# Reshaping a nanobody against a DUF4145 domain-containing protein

The target is a DUF4145 domain-containing protein from Campylobacterales, or possibly one domain of it: MNIPLIKIRNFKNFIDASSSLKEEEGNNIYLIITAIESYYEFVSESLIHGTSRSKTQFKLLQELEATKVITFDEFKIMDETRKLKNDLTHRLDFLPDLNTYHNFNNNCKIENIQKPSDEKDQAAVLKALTYSLVSAYKSIDKKLFPLVEKELS

The starting binder is a 122-residue nanobody: QVQLVESGGGSAQPGGSLRLSCAVSGSISSINIAGWFRQAPGKQRELVARILSGINSINYADSVKGRFTISRDNGWNTVYLQSNSLKPEDSAVYYCNVLATLRDTGEIDIYWGQGTQVTVSS

Computed backbone of the complex, before any changes:
């Protein structure tokens, strides 16, 4: 039994299952972004250190990009996710809005954008932003998860 | 096809030295990351040393810092582990691995060697 690989698969399974849930049933952006960020952190640590230690996620992402394991665009996705998760979890006055949605999509070059059904409806904006987070995660997962499996198996 | 072949293992006395080599061959355009792992009987495989190409960042396990040095030749055809001040607890099978960009596809993949035994007598 490989405990690190089991943990990464558990985050992946949660994210994959949650991407099909309706927003009002538990598709909570706080839960999804936390799971995605945890997944990115474990993947980054696995590919750089082989053990979970001391370096910040930003430093790990810099190293993954500098070694060309990830592209600059992939770095931006993971780093923008890290920053957004920090804002959501540490800033009591932060509530994502339409500008947050546009900035994330633009900075991450999201190809499969779902527009909010109503740009003035906070719930619709959060649903659209969540879709973008999951869409970006899928592209990263497709590339990096096979490497993590070979590293940790 | 990419192959990694370790060599340089064997027996040593406590305080002795061994130089492990990992020959990398195949259709590779570049090595992104190279490393050495070890596994003693009944234990999980653990990182010993890792070197990140392009930035020359090096990570060592705490148990080997100051005693072991990872290095490579200019072309990344061989990755080395200079293992000094050897202790009986260093006895293990040592494996190299690489994350490499493949010449034909441009994709990154990971490869493991078959391992080389290091035995430090008590």
């Amino acid at each position: 039994m490989n405990i690190p690989l089991i943990k990464i698969r558990n985050f992946k399974n949660f994210i994959d299952a949650s991407s099909s849930l309706k927003e009002e049933e538990g598709n909570n952006i706080y839960l999804i972004i936390t799971a995605i960020e945890s997944y990115y952190e474990f993947v980054s640590e696995s590919l750089i250190h082989g053990t979970s230690r001391s370096k910040t996620q930003f430093k790990l992402l810099q190293e993954l990009e500098a070694t060309k394991v990830i592209t600059f665009d992939e770095f931006k996705i993971m780093d923008e996710t890290r920053k957004l998760k920090n804002d959501l979890t540490h800033r009591l006055d932060f509530l994502p809005d339409l500008n947050t949605y546009h900035n994330f999509n633009n900075n991450c070059k999201i190809e499969n954008i779902q527009k909010p059904s109503d740009e003035k409806d906070q719930a619709a904006v959060l649903k659209a932003l969540t879709y973008s987070l999951v869409s970006a995660y899928k592209s990263i997962d497709k590339k990096l998860f096979p490497l993590v499996e070979k590293e940790l198996s | 096809q990419v192959q990694l072949v370790e060599s340089g293992g064997g027996s040593a006395q406590p305080g002795g030295s061994l130089r492990l080599s990992c020959a990398v061959s195949g259709s590779i355009s570049s090595i992104n990351i190279a490393g050495w792992f070890r596994q003693a009987p009944g234990k999980q495989r653990e990182l010993v040393a890792r070197i990140l190409s392009g930035i020359n960042s090096i990570n060592y396990a705490d148990s080997v810092k100051g005693r072991f040095t990872i290095s490579r030749d200019n072309g990344w055809n061989t990755v080395y582990l200079q293992s000094n001040s050897l202790k009986p607890e260093d006895s293990a099978v040592y494996y190299c691995n690489v994350l490499a960009t493949l010449r034909d596809t441009g994709e990154i993949d990971i490869y493991w060697g078959q391992g080389t035994q290091v035995t430090v007598s008590s």

All structures and binding effects here are computed predictions, not measurements. Residues are numbered sequentially along each chain, without an antibody numbering scheme.

The site is largely helical. Target residues Ile48, Ala66, Thr67, Val69 and Leu147 offer nonpolar surface, while Lys55, Glu63, Lys150 and Glu151 supply charges. The nanobody meets it with its three binding loops, CDR1 to CDR3, and some framework. Each mutant is made from, and compared with, the best design so far, called the reference. All replacements are in the binder.

## 1. Ile33→Thr

Problem: In the computational model, does Ile33→Thr in CDR1 tighten or loosen the complex?

Solution: It loosens it greatly. Ile33 rests against target Thr67 and Val69. With the smaller, more polar threonine, the nanobody docks differently, and this position meets target Leu31 instead. The original arrangement probably depends on isoleucine's nonpolar bulk.

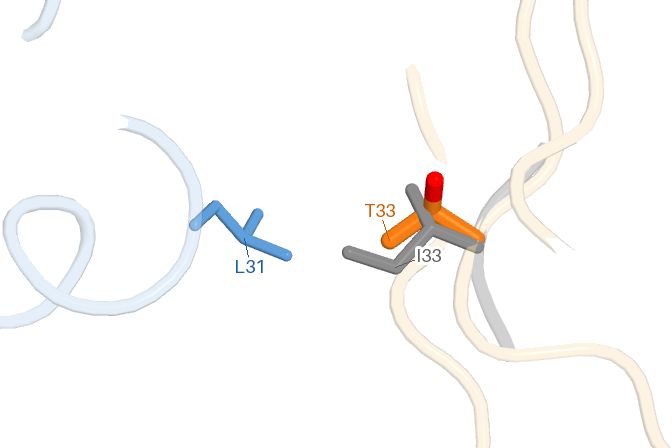
Ile33→Thr near target Leu31, with the old binder laid onto the new pose, the old side chain gray, the new one orange and the target blue. In every panel, a dashed line is a polar contact in that particular model; the discussion ignores those that don't recur across predictions.

## 2. Ile55→Pro

Problem: Is predicted binding better or worse with Ile55→Pro in CDR2?

Solution: Far worse. Ile55 lies against target Glu63 and Ala66, whereas the mutant cannot be placed reliably. Proline restricts the backbone, so it may distort the loop as well as shrink the contact.

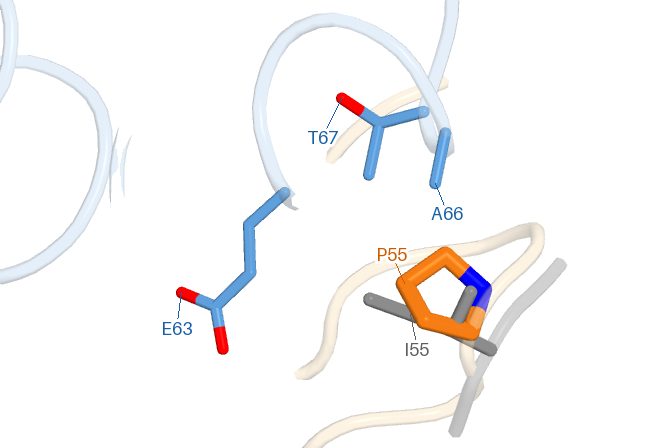
Ile55→Pro laid onto the reference pose, beside target Glu63, Ala66 and Thr67.

## 3. Ile108→Met

Problem: Is Ile108→Met in CDR3 expected to hold the target more firmly than the reference does?

Solution: No, much less firmly. Ile108 nestles against target Val69 and Leu147, and the mutant finds no convincing fit. Methionine is also hydrophobic, but unbranched and flexible, which suggests that shape matters here.

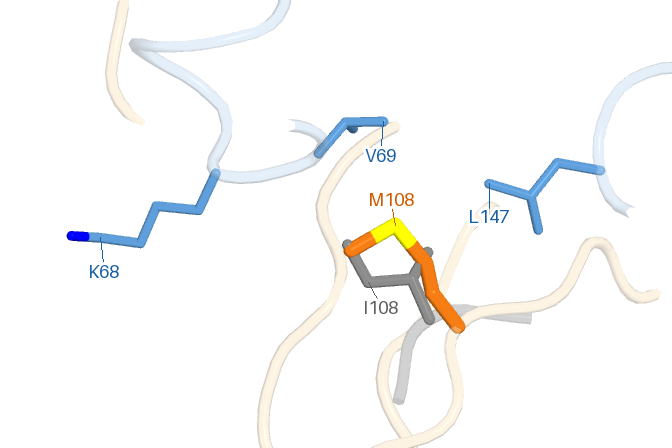
Ile108→Met laid onto the reference pose, beside target Lys68, Val69 and Leu147.

## 4. Ile33→Val

Problem: Does Ile33→Val tighten or loosen the modelled complex?

Solution: It loosens it greatly, leaving the docking uncertain. Valine is nonpolar and branched like isoleucine, but a carbon shorter. Taken with the threonine mutant, this suggests that reaching target Thr67 and Val69 takes isoleucine's full length.

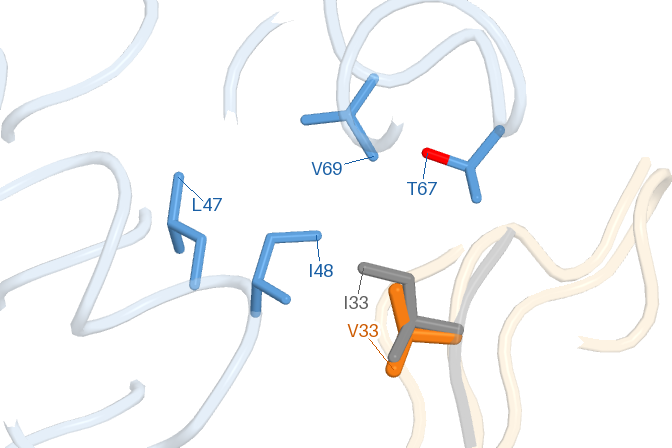
Ile33→Val laid onto the reference pose, beside target Leu47, Ile48, Thr67 and Val69.

## 5. Ile108→Ser

Problem: Does Ile108→Ser leave predicted binding better or worse?

Solution: Far worse, with no dependable placement on the target. Small, polar serine probably cannot cover target Val69 and Leu147 as isoleucine does.

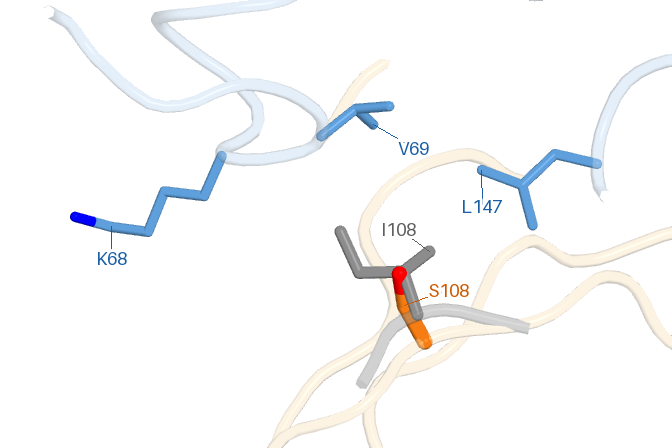
Ile108→Ser laid onto the reference pose, beside target Lys68, Val69 and Leu147.

## 6. Arg50→Tyr and Ile110→Leu

Problem: Do Arg50→Tyr in CDR2 and Ile110→Leu in CDR3 give a firmer predicted grip?

Solution: No, a much weaker one. Arg50 hydrogen-bonds to the backbone of target Leu47 and forms a salt bridge with target Glu151, while Ile110 leans on target Lys150 and Glu151. The mutant has no clear binding position. The lost charge, the shifted branching or both could be responsible.

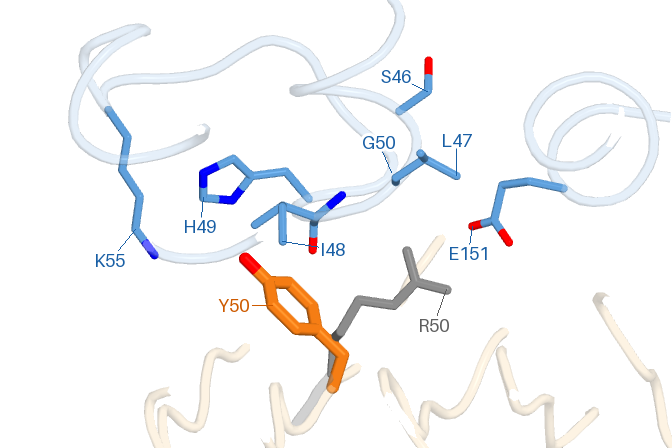
Arg50→Tyr laid onto the reference pose, near target Leu47, Ile48 and Glu151.

## 7. Ser57→Asp and Asn59→Asp

Problem: In the model, do Ser57→Asp and Asn59→Asp in CDR2 tighten or loosen the complex?

Solution: They tighten it, and this mutant becomes the reference. Ser57 hydrogen-bonds to target Glu63, and Asn59 to target Lys55. After the change, Asp57 forms a salt bridge with that lysine, while Asp59 touches and hydrogen-bonds to target Thr51.

Nearby, binder Ile33 and Arg50 gain contacts with target Ile48, but binder Asn32 parts from target Val69 and Arg50 loses its bridge to target Glu151. Like charges also meet, with Asp57 near target Glu63 and Arg50 near target Lys55. The gains apparently outweigh these costs, though neither replacement can be credited alone.

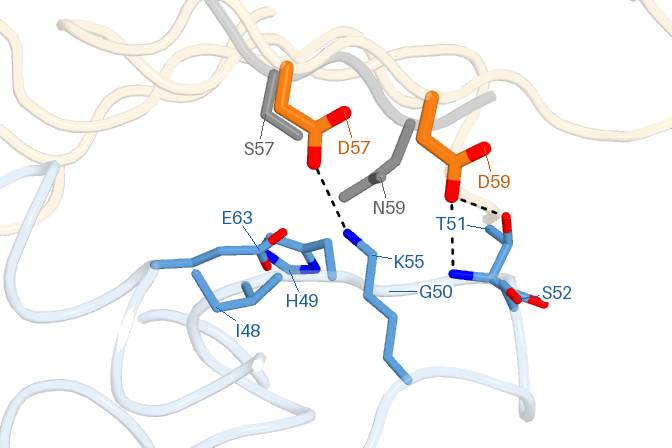
Ser57→Asp and Asn59→Asp near target Thr51, Lys55 and Glu63.

## 8. Ile108→Tyr

Problem: Is computed binding better or worse than the new reference's with Ile108→Tyr?

Solution: Far worse. Isoleucine's fit against target Val69 and Leu147 gives way to an uncertain docking. A flexible chain, a small polar group and now a large ring all fare badly, so this patch seems to prefer a compact, branched hydrophobe.

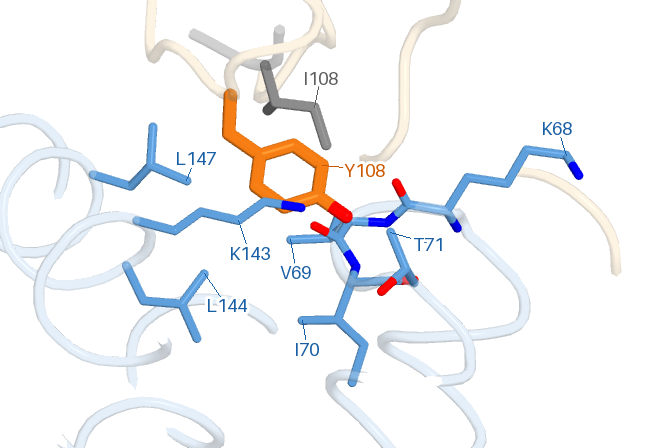
Ile108→Tyr laid onto the reference pose, near target Val69, Leu144 and Leu147.

## 9. Asn32→Met and Asp59→His

Problem: Are Asn32→Met in CDR1 and Asp59→His in CDR2 predicted to hold the target more firmly?

Solution: No, far less firmly. Asn32 hydrogen-bonds to the backbone of target Thr67, and Asp59 to target Thr51, but the mutant yields no trustworthy complex. Methionine's side chain cannot donate a hydrogen bond, and histidine trades a negative charge for bulk. Either could matter.

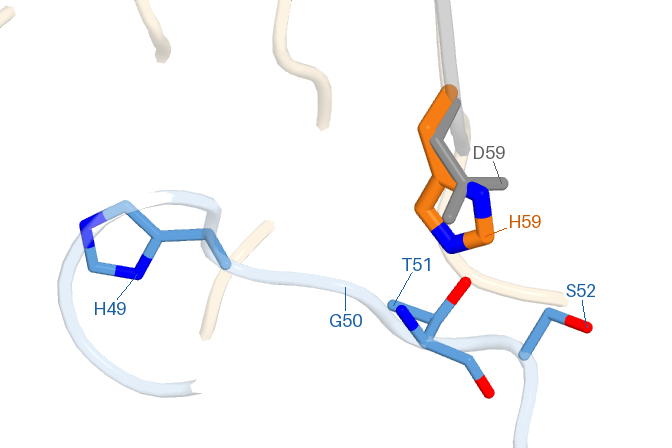
Asp59→His laid onto the reference pose, beside target His49, Gly50, Thr51 and Ser52.

## 10. Ser53→Val

Problem: Does Ser53→Val in CDR2 tighten or loosen the computed complex?

Solution: It tightens it, so Val53 joins both aspartates in the reference. Serine and valine alike only graze target Thr67, and binder Ile33 loses its contact with target Ile48. The contacts do not explain the gain.

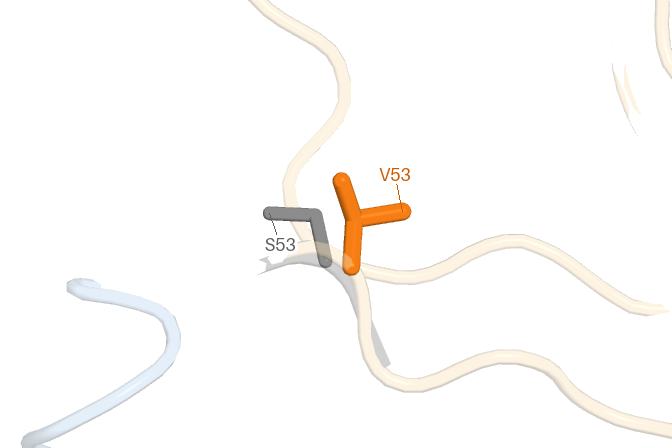
Ser53→Val, with no target residue close enough to draw.

## 11. Leu52→Met and Ile110→Thr

Problem: Do Leu52→Met in CDR2 and Ile110→Thr in CDR3 make predicted binding better or worse?

Solution: Worse. Met52 keeps leucine's contacts with target Ile48, Glu63 and Thr67. Thr110 keeps isoleucine's with target Leu147, Lys150 and Glu151, adding a backbone hydrogen bond to the lysine. Elsewhere, binder Arg50 picks up target His49, but binder Ile33 leaves target Thr67 and binder Asn97 loses its hydrogen bond to target Glu151. This mutant alone cannot separate the two replacements.

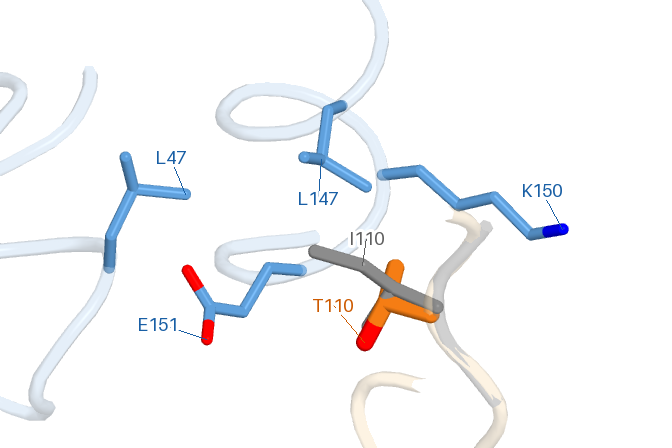
Ile110→Thr in the double mutant, beside target Leu47, Leu147, Lys150 and Glu151.

## 12. Ile110→Thr

Problem: Does Ile110→Thr alone leave the target more firmly bound in the model?

Solution: No, about as firmly, and the reference stays. Thr110 again keeps its neighbors and adds the backbone hydrogen bond to target Lys150, while binder Trp112 loses its own bond to that residue. Binder Arg50 and Asp59 gain contact with target His49 and Thr51, respectively. Threonine branches as isoleucine does, which may suffice among these partly charged neighbors.

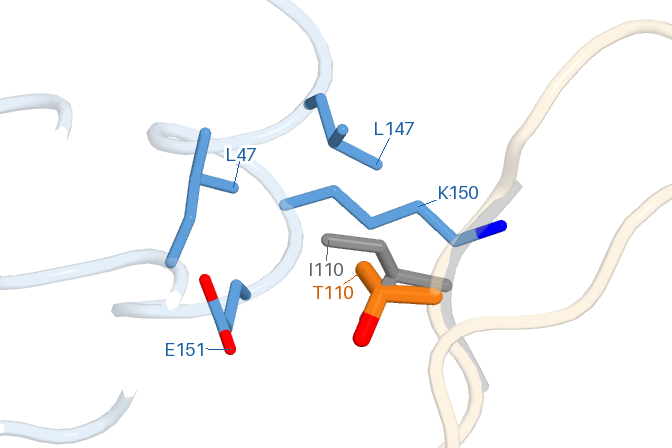
Ile110→Thr beside target Leu47, Leu147, Lys150 and Glu151.

## 13. Leu52→Met

Problem: Does Leu52→Met alone tighten or loosen the modelled complex?

Solution: It loosens it, making it the likely cause of the loss in mutant 11. Both side chains touch target Ile48, Glu63 and Thr67, so the contacts offer no explanation. Flexible methionine may simply cost more to hold in place.

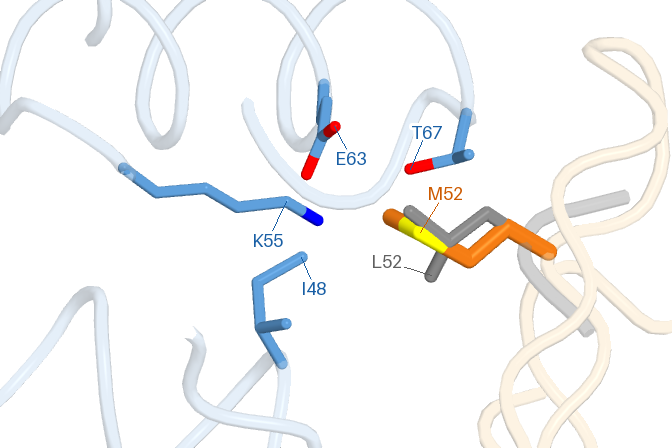
Leu52→Met beside target Ile48, Lys55, Glu63 and Thr67.

## 14. Leu52→His

Problem: Is binding expected to be better or worse with Leu52→His?

Solution: Far worse. His52 still meets target Ile48 and Thr67 but loses Glu63, and binder Arg50 shifts its packing from target Ile48 to His49. A flat, polar ring seems an even poorer substitute than methionine for leucine's branched, nonpolar tip.

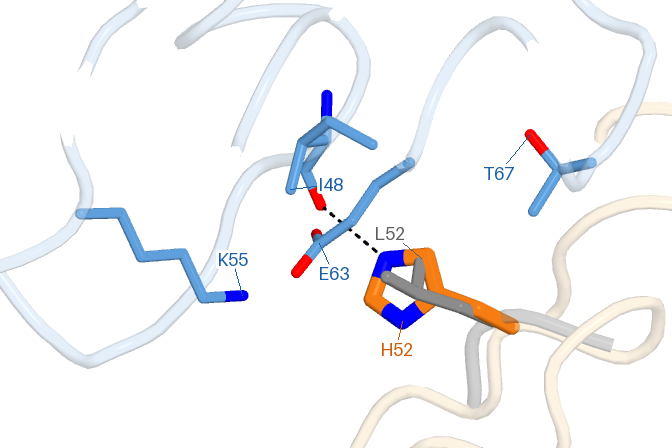
Leu52→His beside target Ile48, Lys55, Glu63 and Thr67.

## 15. Asp109→Ser

Problem: Does Asp109→Ser in CDR3 give a firmer predicted hold than the reference?

Solution: No, a weaker one. Asp109 forms a salt bridge with target Lys150, whereas serine only brushes that lysine and target Leu147. Binder Asp59 gains contact with target Thr51, apparently too little to offset the lost charge pair.

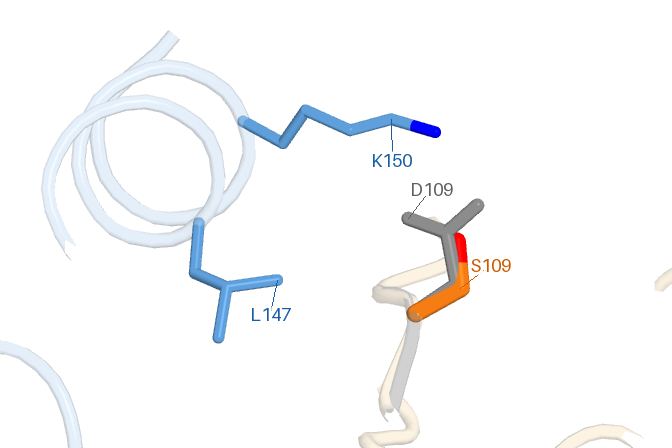
Asp109→Ser beside target Leu147 and Lys150.

## What this target wants

The best design is mutant 10, which carries Ser53→Val, Ser57→Asp and Asn59→Asp and is predicted to bind far better than the start, with a confidently modelled interface.

Its sequence is: QVQLVESGGGSAQPGGSLRLSCAVSGSISSINIAGWFRQAPGKQRELVARILVGINDIDYADSVKGRFTISRDNGWNTVYLQSNSLKPEDSAVYYCNVLATLRDTGEIDIYWGQGTQVTVSS

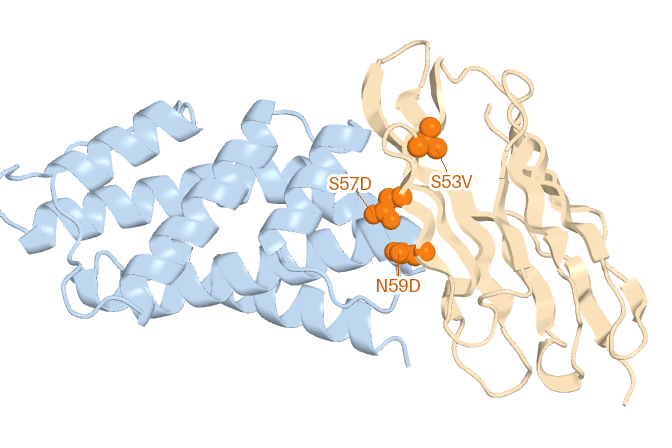
The final complex, with the target pale blue, the binder pale orange and the side chains that differ from the start as orange spheres.

The predictions favor branched, nonpolar side chains on the target's nonpolar surface: binder Ile33 on target Thr67 and Val69, binder Leu52 on target Ile48 and Thr67, binder Ile55 on target Ala66 and Thr67, and binder Ile108 on target Val69 and Leu147.

They also favor acids facing the target's lysines, with binder Asp109 at Lys150 and binder Asp57, tested only alongside Asp59, at Lys55. Binder Asn32, Arg45, Arg50 and Trp112 hydrogen-bond to the target's backbone, and binder Asn97 to its Glu151, though none is tested alone. Valine beats serine at binder position 53 for unclear reasons, and position 110 accepts threonine.

In the binder, the predictions argue against shortening Ile33, putting proline at 55, removing the charge at 109, or trading Leu52 or Ile108 for unbranched or ring-shaped side chains. At this site, being hydrophobic appears insufficient unless the shape also fits.